# Substitutions in a minibinder against a Microcystis winged helix-turn-helix-like protein

The surface covered by this 73-residue minibinder is largely helical, a strip of aromatic and aliphatic side chains bordered by charged groups. It belongs to a LynD/TruD winged helix-turn-helix-like domain-containing protein from Microcystis, and the sequence shown may be a single domain. All structures and binding outcomes described here were predicted by computer, and none was measured.

Target sequence: MFNQLDWNPAYSIETLEPNTVFFLSERESICFQEPLYYRLVRLIDGQRNLDEIIDILQLEFLQNQEINPNNPNSFAVIINYSLAIQKAIFQLYKQGFLLEKKELLPSNLAILCHHLQVSQSQAFERLS

Starting binder: DDDERELALSLMRKFARLARRLAKKYKRANGGDDEDDFIEHIAAEIADQFVEVYGDVVSTEEIRALAEDIVKD

This is the structural model for those sequences.
Amino acid sequence: MFNQLDWNPAYSIETLEPNTVFFLSERESICFQEPLYYRLVRLIDGQRNLDEIIDILQLEFLQNQEINPNNPNSFAVIINYSLAIQKAIFQLYKQGFLLEKKELLPSNLAILCHHLQVSQSQAFERLS
Amino acid sequence: DDDERELALSLMRKFARLARRLAKKYKRANGGDDEDDFIEHIAAEIADQFVEVYGDVVSTEEIRALAEDIVKD
Repeated sequence: MFNQLDWNPAYSIETLEPNTVFFLSERESICFQEPLYYRLVRLIDGQRNLDEIIDILQLEFLQNQEINPNNPNSFAVIINYSLAIQKAIFQLYKQGFLLEKKELLPSNLAILCHHLQVSQSQAFERLS
Repeated sequence: DDDERELALSLMRKFARLARRLAKKYKRANGGDDEDDFIEHIAAEIADQFVEVYGDVVSTEEIRALAEDIVKD
């Protein structure tokens, strides 16, 4: 169902290493210092499905932390990181920064919807 | 709403599959009857986390059912 996610075009996204992400619009500017948000901004490019994004993050975590996935004592660490991935994706979607790809409007209409506080998905359904 | 609920269910199902696979590896490597108790404790903690994150859009009963899949053989 939710296999394709992409960024809300109403926002301009800026990053500063290592963990800083800005979502910038005419209506608001919001800053996060979240390692997963920083990584997700770079991974979610409209070409990857949700499974690919999650798998890439899990693989990167194992490699960067030098965790052997065959070591059963790594169970809790891997599980906790996987929970963090899910929370990040869900919160970004719930806050409106991340949308399902089918919900996206052309940038001008997305900016207008954001300015008027109208849901892009509802607007998309009415224009379709 | 319905779209938030659908995303929440999709994320939880993907997580449960991963957690179940890792729990099976843990049981094989540690080889004890007491490992089921540890895995049940972890599944309960996962359910608590899911309620905290998704509780507004998915019922506690549905969340518990998804978390129980982690302990299934």

The binder's first two helices lay along the target from P72 and F75 at one end to F90 and Y93 at the other, with helix 1 also reaching target F2, L50 and D51. Each mutant was made from, and compared with, the working design, meaning the best binder up to that point. All substitutions were in the binder.

## F38Y/V53I

In binder helix 2, F38 rested against target F75, and V53 against target K87 and F90. With F38Y/V53I, the modelled complex seemed more tightly bound, and both substitutions were carried forward. I53 kept the same partners, while Y38 only grazed target F75 and A76. The larger isoleucine may have filled its site better, but neither substitution was tested alone.

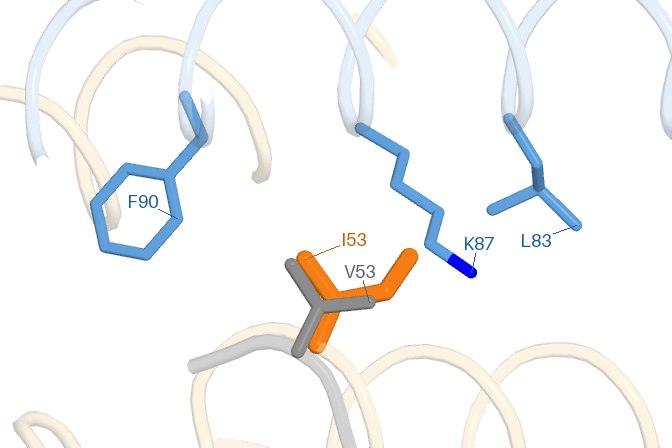
V53I beside target L83, K87 and F90, with the old side chain in gray, the new one in orange and target residues in blue. Dashes in these pictures mark polar contacts in a single prediction; a bond that most other predictions lack is treated as absent in the text.

## L7K/A8M/I42L

Binder L7, in helix 1, sat among target F2, F90 and Y93; its neighbor A8 touched F90, and I42 in helix 2 touched target F75. Applied to the working design, these substitutions were predicted to disfavor binding strongly and were dropped. K7 formed salt bridges with target E100 and E103 and a hydrogen bond to Y93, but left F90. M8 reached all three aromatic rings, and L42 added target I79. The new polar contacts may not have repaid the loss of leucine from an aromatic cluster.

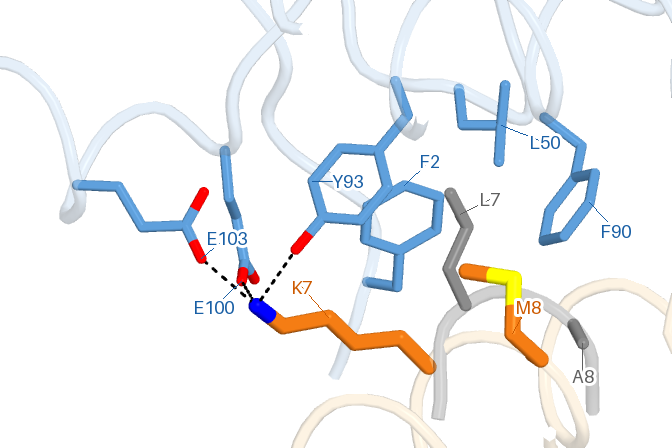
L7K and A8M with target F2, F90, Y93, E100 and E103.

## L22Q/I42L

Binder L22, in helix 1, lay against target F75, I78 and I79, sharing F75 with binder I42. Predicted binding was essentially unchanged, so the working design stood. Q22 kept target F75 and I78 but lost I79, and L42 stayed on F75. Glutamine's methylene groups may have supplied enough of the packing.

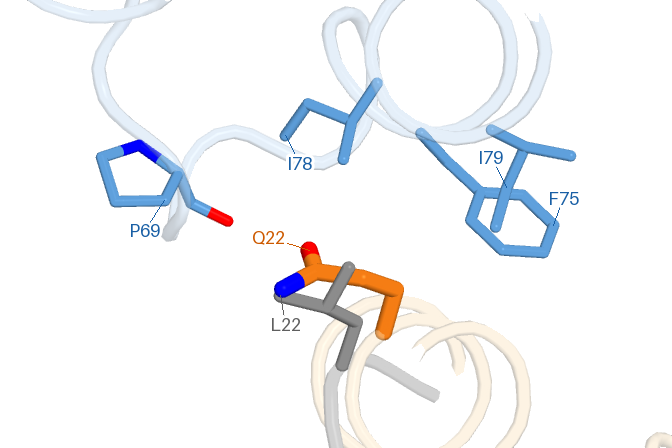
L22Q with target F75, I78 and I79.

## D3G/Y26R

Early in helix 1, binder D3 touched target F2 and lay near the like-charged E103; toward the far end, binder Y26 rested on target P72. Swapping in D3G/Y26R gave a stronger predicted binder, which became the working design. R26 hydrogen-bonded to the backbone of target P72 and leaned on P72 and F75, while G3 made little contact. Relief of charge repulsion, the new hydrogen bond, or both could have contributed.

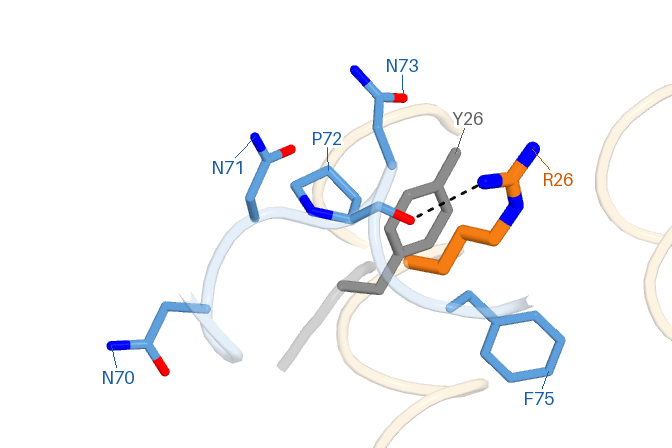
Y26R with target P72, N73 and F75.

## E6L/A8T/Y54E

Binder E6 contacted target M1 and F2, and binder A8 touched target F90. In helix 2, Y54 lay against that same ring and hydrogen-bonded to target Q86. The mutant was computed to be a far worse binder and was set aside. It could not be placed reliably on the target, so its contacts were unknown. Replacing an aromatic ring with a carboxylate beside F90 was one plausible cause.

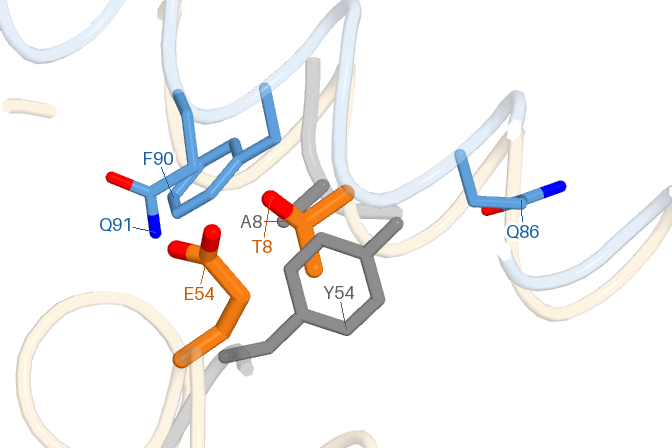
Y54E and A8T, laid onto the earlier design's pose, with target Q86, F90 and Q91.

## E6R/K14R/F15L

Along helix 1, binder E6 sat near the like-charged target E100, K14 touched target L50 and paired with D51, and F15 covered target I79, S82, L83 and Q86. With these substitutions the modelled complex seemed more tightly bound, and all three were kept. R6 formed a salt bridge with target E100, despite the nearby K102, and R14 bridged target D51 and D55. The smaller L15 gave up only I79. Turning repulsion into attraction probably helped, although the individual effects were not separated.

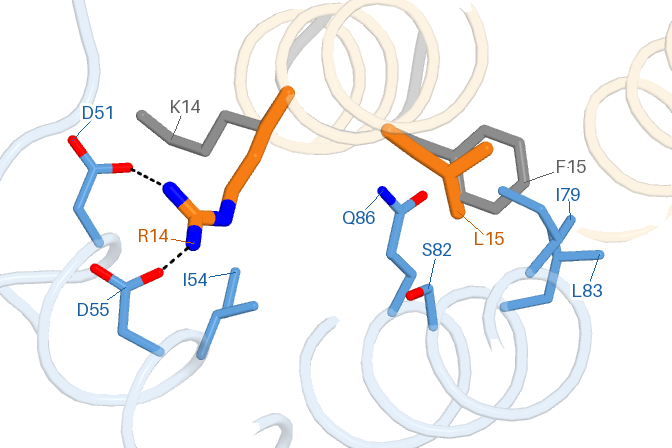
F15L and K14R with target D51, D55, S82, L83 and Q86.

## R26Y/I42Q/Y54F

Binder R26 and Y54 hydrogen-bonded to the target's P72 backbone and Q86, respectively, and binder I42 touched target F75. Together the substitutions were neutral for predicted binding and were not retained. Both hydrogen bonds disappeared, yet Y26, Q42 and F54 still met target P72, F75 and F90 in turn. This suggested that neither bond was essential.

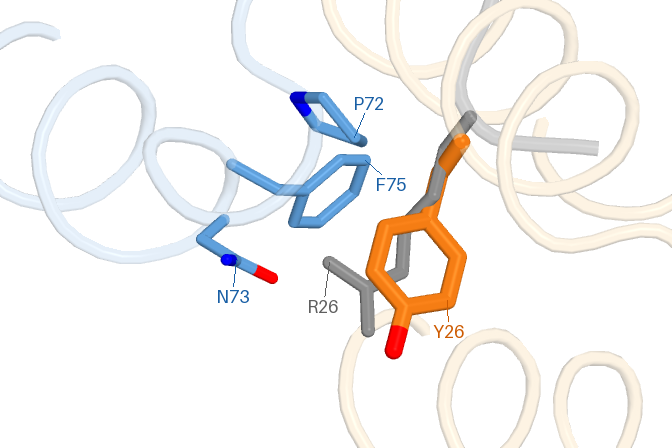
R26Y with target P72, N73 and F75.

## L22I/I53M/D56E

Binder L22 touched target F75, I78 and I79, I53 touched target K87 and F90, and the loop residue D56 paired with target K94. The calculation showed no appreciable change in binding, and the working design remained. I22 lost target I79 and M53 lost F90, while E56 preserved the salt bridge. Gains elsewhere, including a hydrogen bond from binder S10 to the target F2 backbone, may have compensated.

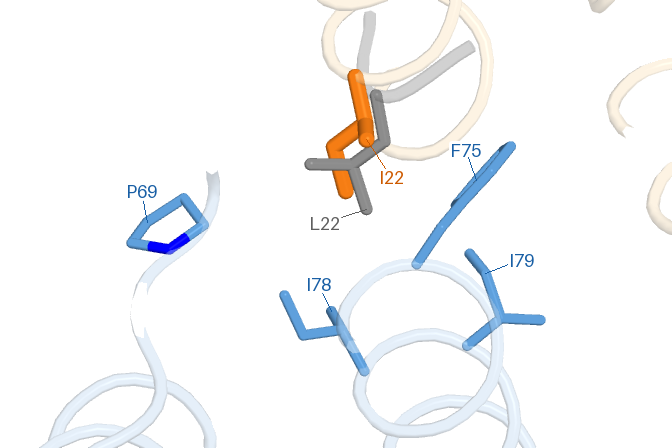
L22I with target F75, I78 and I79.

## R14K/I42F

Binder R14 bridged target D51 and D55, and binder I42 touched target F75. With R14K/I42F swapped in, the mutant was expected to bind much like the working design and was not adopted. K14 made both salt bridges, so either positive side chain apparently suited this acidic patch. F42 extended to target A76 and I79 without evident benefit.

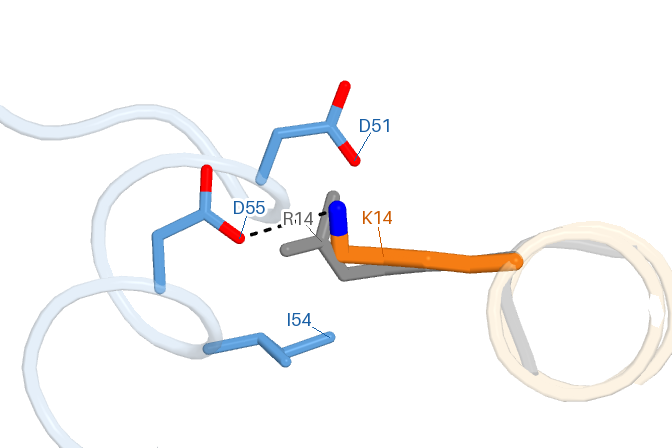
R14K with target D51, I54 and D55.

## K25R/N30Y

Late in helix 1, binder K25 hydrogen-bonded to target N70, and binder N30 touched target P72. The prediction marked this as probably a neutral change, and it was not kept. R25 bonded instead to the target P69 backbone, and Y30 added a hydrogen bond to target N73. Such bonds at the edge of an interface may gain little because they compete with water.

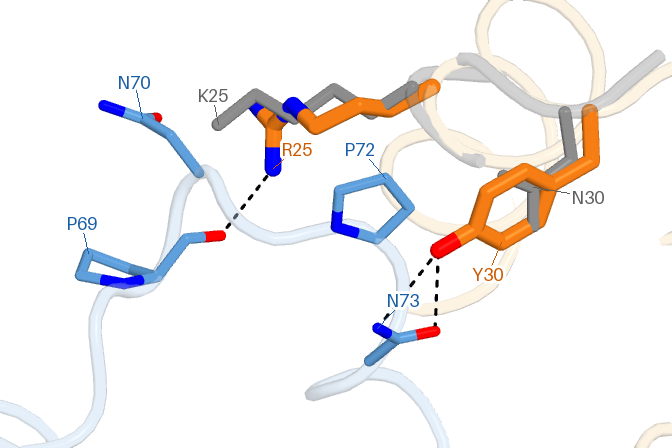
K25R and N30Y with target P69, N70, P72 and N73.

## S10T/Y54F

Binder S10, in helix 1, only brushed target F2 and L50, whereas binder Y54 engaged target Q86 and F90. With S10T/Y54F the modelled complex seemed about as tightly bound, leaving the working design in place. T10 settled against target F2, and F54 touched Q86 and F90 without a hydrogen bond. Again the tyrosine hydroxyl appeared dispensable when the ring remained.

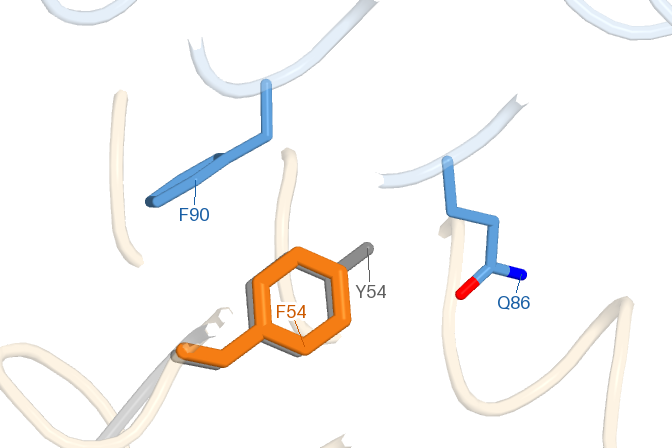
Y54F with target Q86 and F90.

## L11M/R26Q

Binder L11, in helix 1, lay against target L50 and Q86, and binder R26 against target P72 and F75. Applied to the working design, the pair was computed to be binding-neutral and was left out. M11 kept the backbone hydrogen bond to target Q86 and also reached I89 and F90, while Q26 retained only packing against P72. A gain may have offset a loss, or both may have mattered little.

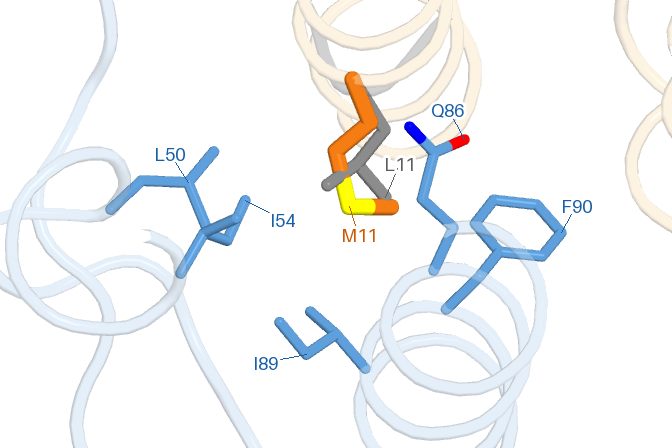
L11M with target L50, Q86, I89 and F90.

## E4L/A8E/R14P

In helix 1, binder E4 lay on target F90 and Y93, A8 grazed F90, and R14 paired with target D51 and D55. Predicted binding fell sharply, and the mutant was discarded. L4 added target K94, E8 had no stable partner, and P14 kept only target I54. Proline removed the salt bridges and, lacking a backbone amide hydrogen, may also have distorted the helix. Contacts lost farther along, at binder A23, R26 and N30, fitted that reading.

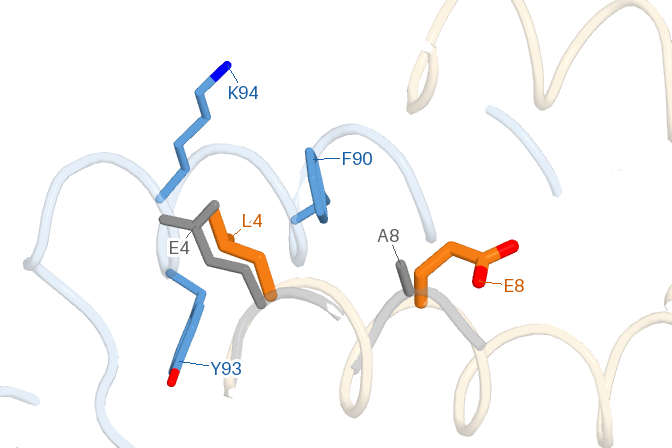
E4L and A8E with target F90, Y93 and K94.

## A8R/A29I

These two helix 1 alanines lay far apart, A8 at the edge of target F90 and A29 on target P72. Swapping in the larger residues produced a much weaker predicted binder, which was rejected. R8 and I29 made much the same contacts as before, leaving the result without a direct explanation. Binder A23 lost target F75 and binder R26 lost P72, however, so added bulk may have shifted the helix.

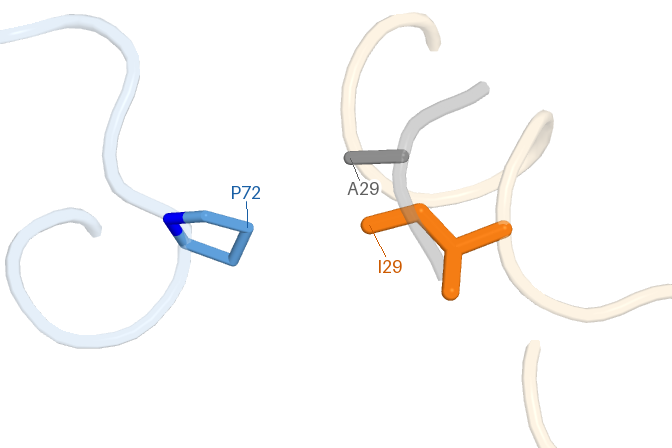
A29I with target P72.

## D1S/L11M/K25R

The binder's terminal D1 had no lasting target contact, L11 touched target L50 and Q86, and K25 bonded to target N70. The combination was predicted to be roughly neutral and was not carried forward. S1 remained free, M11 again reached target I89 and F90, and R25 again found the target P69 backbone. Methionine thus seemed an acceptable alternative to leucine here, with no clear advantage.

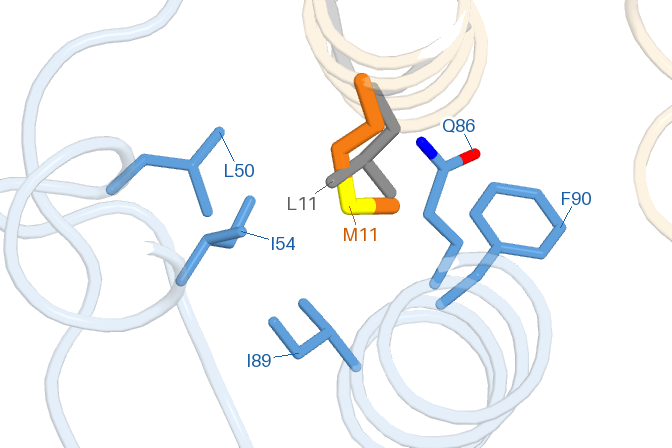
L11M with target L50, I54, Q86, I89 and F90.

## E4K/R26H

Binder E4 rested on target F90 and Y93, and binder R26 held the target P72 backbone. With E4K/R26H, the computed complex seemed just as tightly bound, and the working design stood. K4 kept both aromatic partners and added target K94; H26 touched target P72 and F75 without the hydrogen bond. Tolerance of a reversed charge suggested that position 4 interacted mainly through the hydrocarbon part of its side chain.

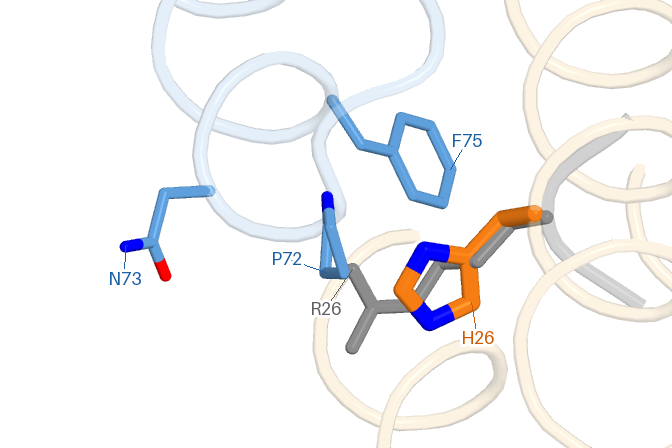
R26H with target P72, N73 and F75.

## R14I/R26F/I53Y

Binder R14 paired with target D51 and D55, R26 contacted target P72 and F75, and I53 met target K87 and F90. The substitutions neither favored nor disfavored predicted binding and were not kept. I14 lay against target L50, D51 and I54, F26 kept P72, and Y53 exchanged F90 for L83. Binder R17 formed a new salt bridge with target D51, perhaps covering for the charge lost at position 14.

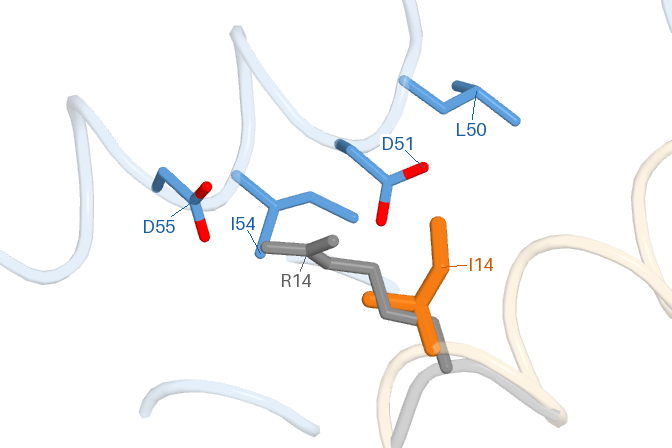
R14I with target L50, D51, I54 and D55.

## L7Y/I53Q

Binder L7 nestled among target F2, I89, F90 and Y93, while binder I53 touched target K87 and F90. The predicted change in binding was a large decrease, and the mutant was dropped. No reliable bound arrangement emerged from which to read contacts. Tyrosine may have been too bulky or polar for the leucine site, and glutamine may have weakened the hydrophobic cover over F90.

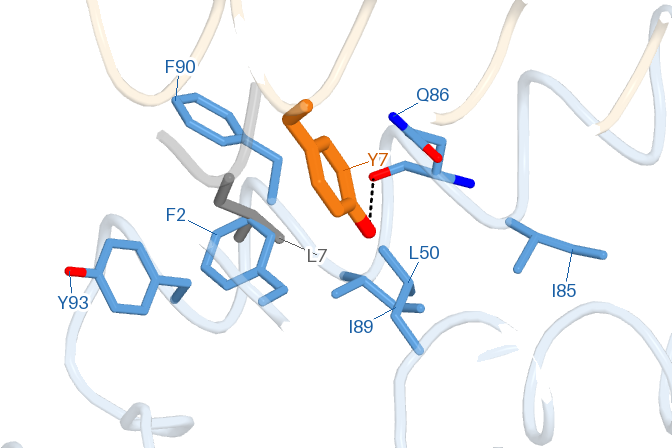
L7Y with target F2, I89, F90 and Y93.

## S10F/A23V

In helix 1, binder S10 skimmed target F2 and L50, and A23 touched target F75. With both swapped, the mutant was expected to bind like the working design and was not adopted. F10 spread across target F2, L50 and D51, and V23 stayed on F75. Binder L11 and R14 lost packing against L50 and D51, respectively, so the new ring may simply have displaced its neighbors' contacts.

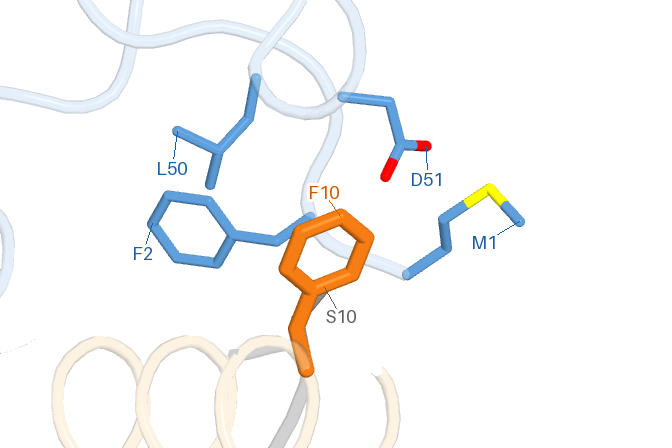
S10F with target M1, F2, L50 and D51.

## D3G/E6R/K14R/F15L/Y26R/F38Y/V53I

The best design overall carried these seven substitutions. It was predicted to bind far better than the starting binder, and its interface was modelled with confidence.

Final binder: DDGERRLALSLMRRLARLARRLAKKRKRANGGDDEDDYIEHIAAEIADQFVEIYGDVVSTEEIRALAEDIVKD

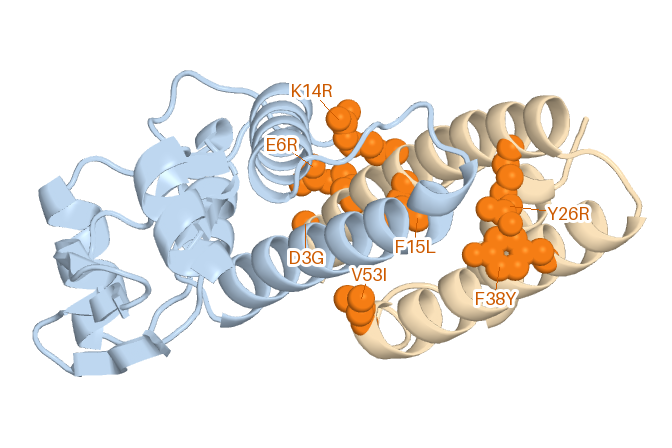
The final complex, with the target in pale blue, the binder in pale orange and side chains that differ from the start as orange spheres.

## What the predictions favored

Because substitutions always came in groups, the preferences at single positions remained inferences. The predictions favored hydrophobic cover around target F90, with leucine at binder position 7, an aromatic ring at 54 and isoleucine at 53, where methionine and tyrosine were also tolerated. Leucine or methionine at 11 met target L50 and Q86. Binder L15, L22, I42, I46 and F50 continued the packing along target L83, I79 and F75, although positions 22 and 42 accepted even glutamine.

Around this core, the favored designs complemented the target's acids, with arginine at binder position 6 facing E100, arginine or lysine at 14 facing D51 and D55, and no negative charge at 3. An acidic residue at binder position 56 paired with target K94. Binder positions 4, 10 and 26 accepted varied side chains, and extra contacts alone did not ensure better predicted binding.

The predictions argued against lysine or tyrosine at binder position 7, glutamate at 54 and proline within helix 1. They also favored keeping alanine at 8 and, on thinner evidence, at 29, since every mutant that enlarged either was predicted to bind far worse.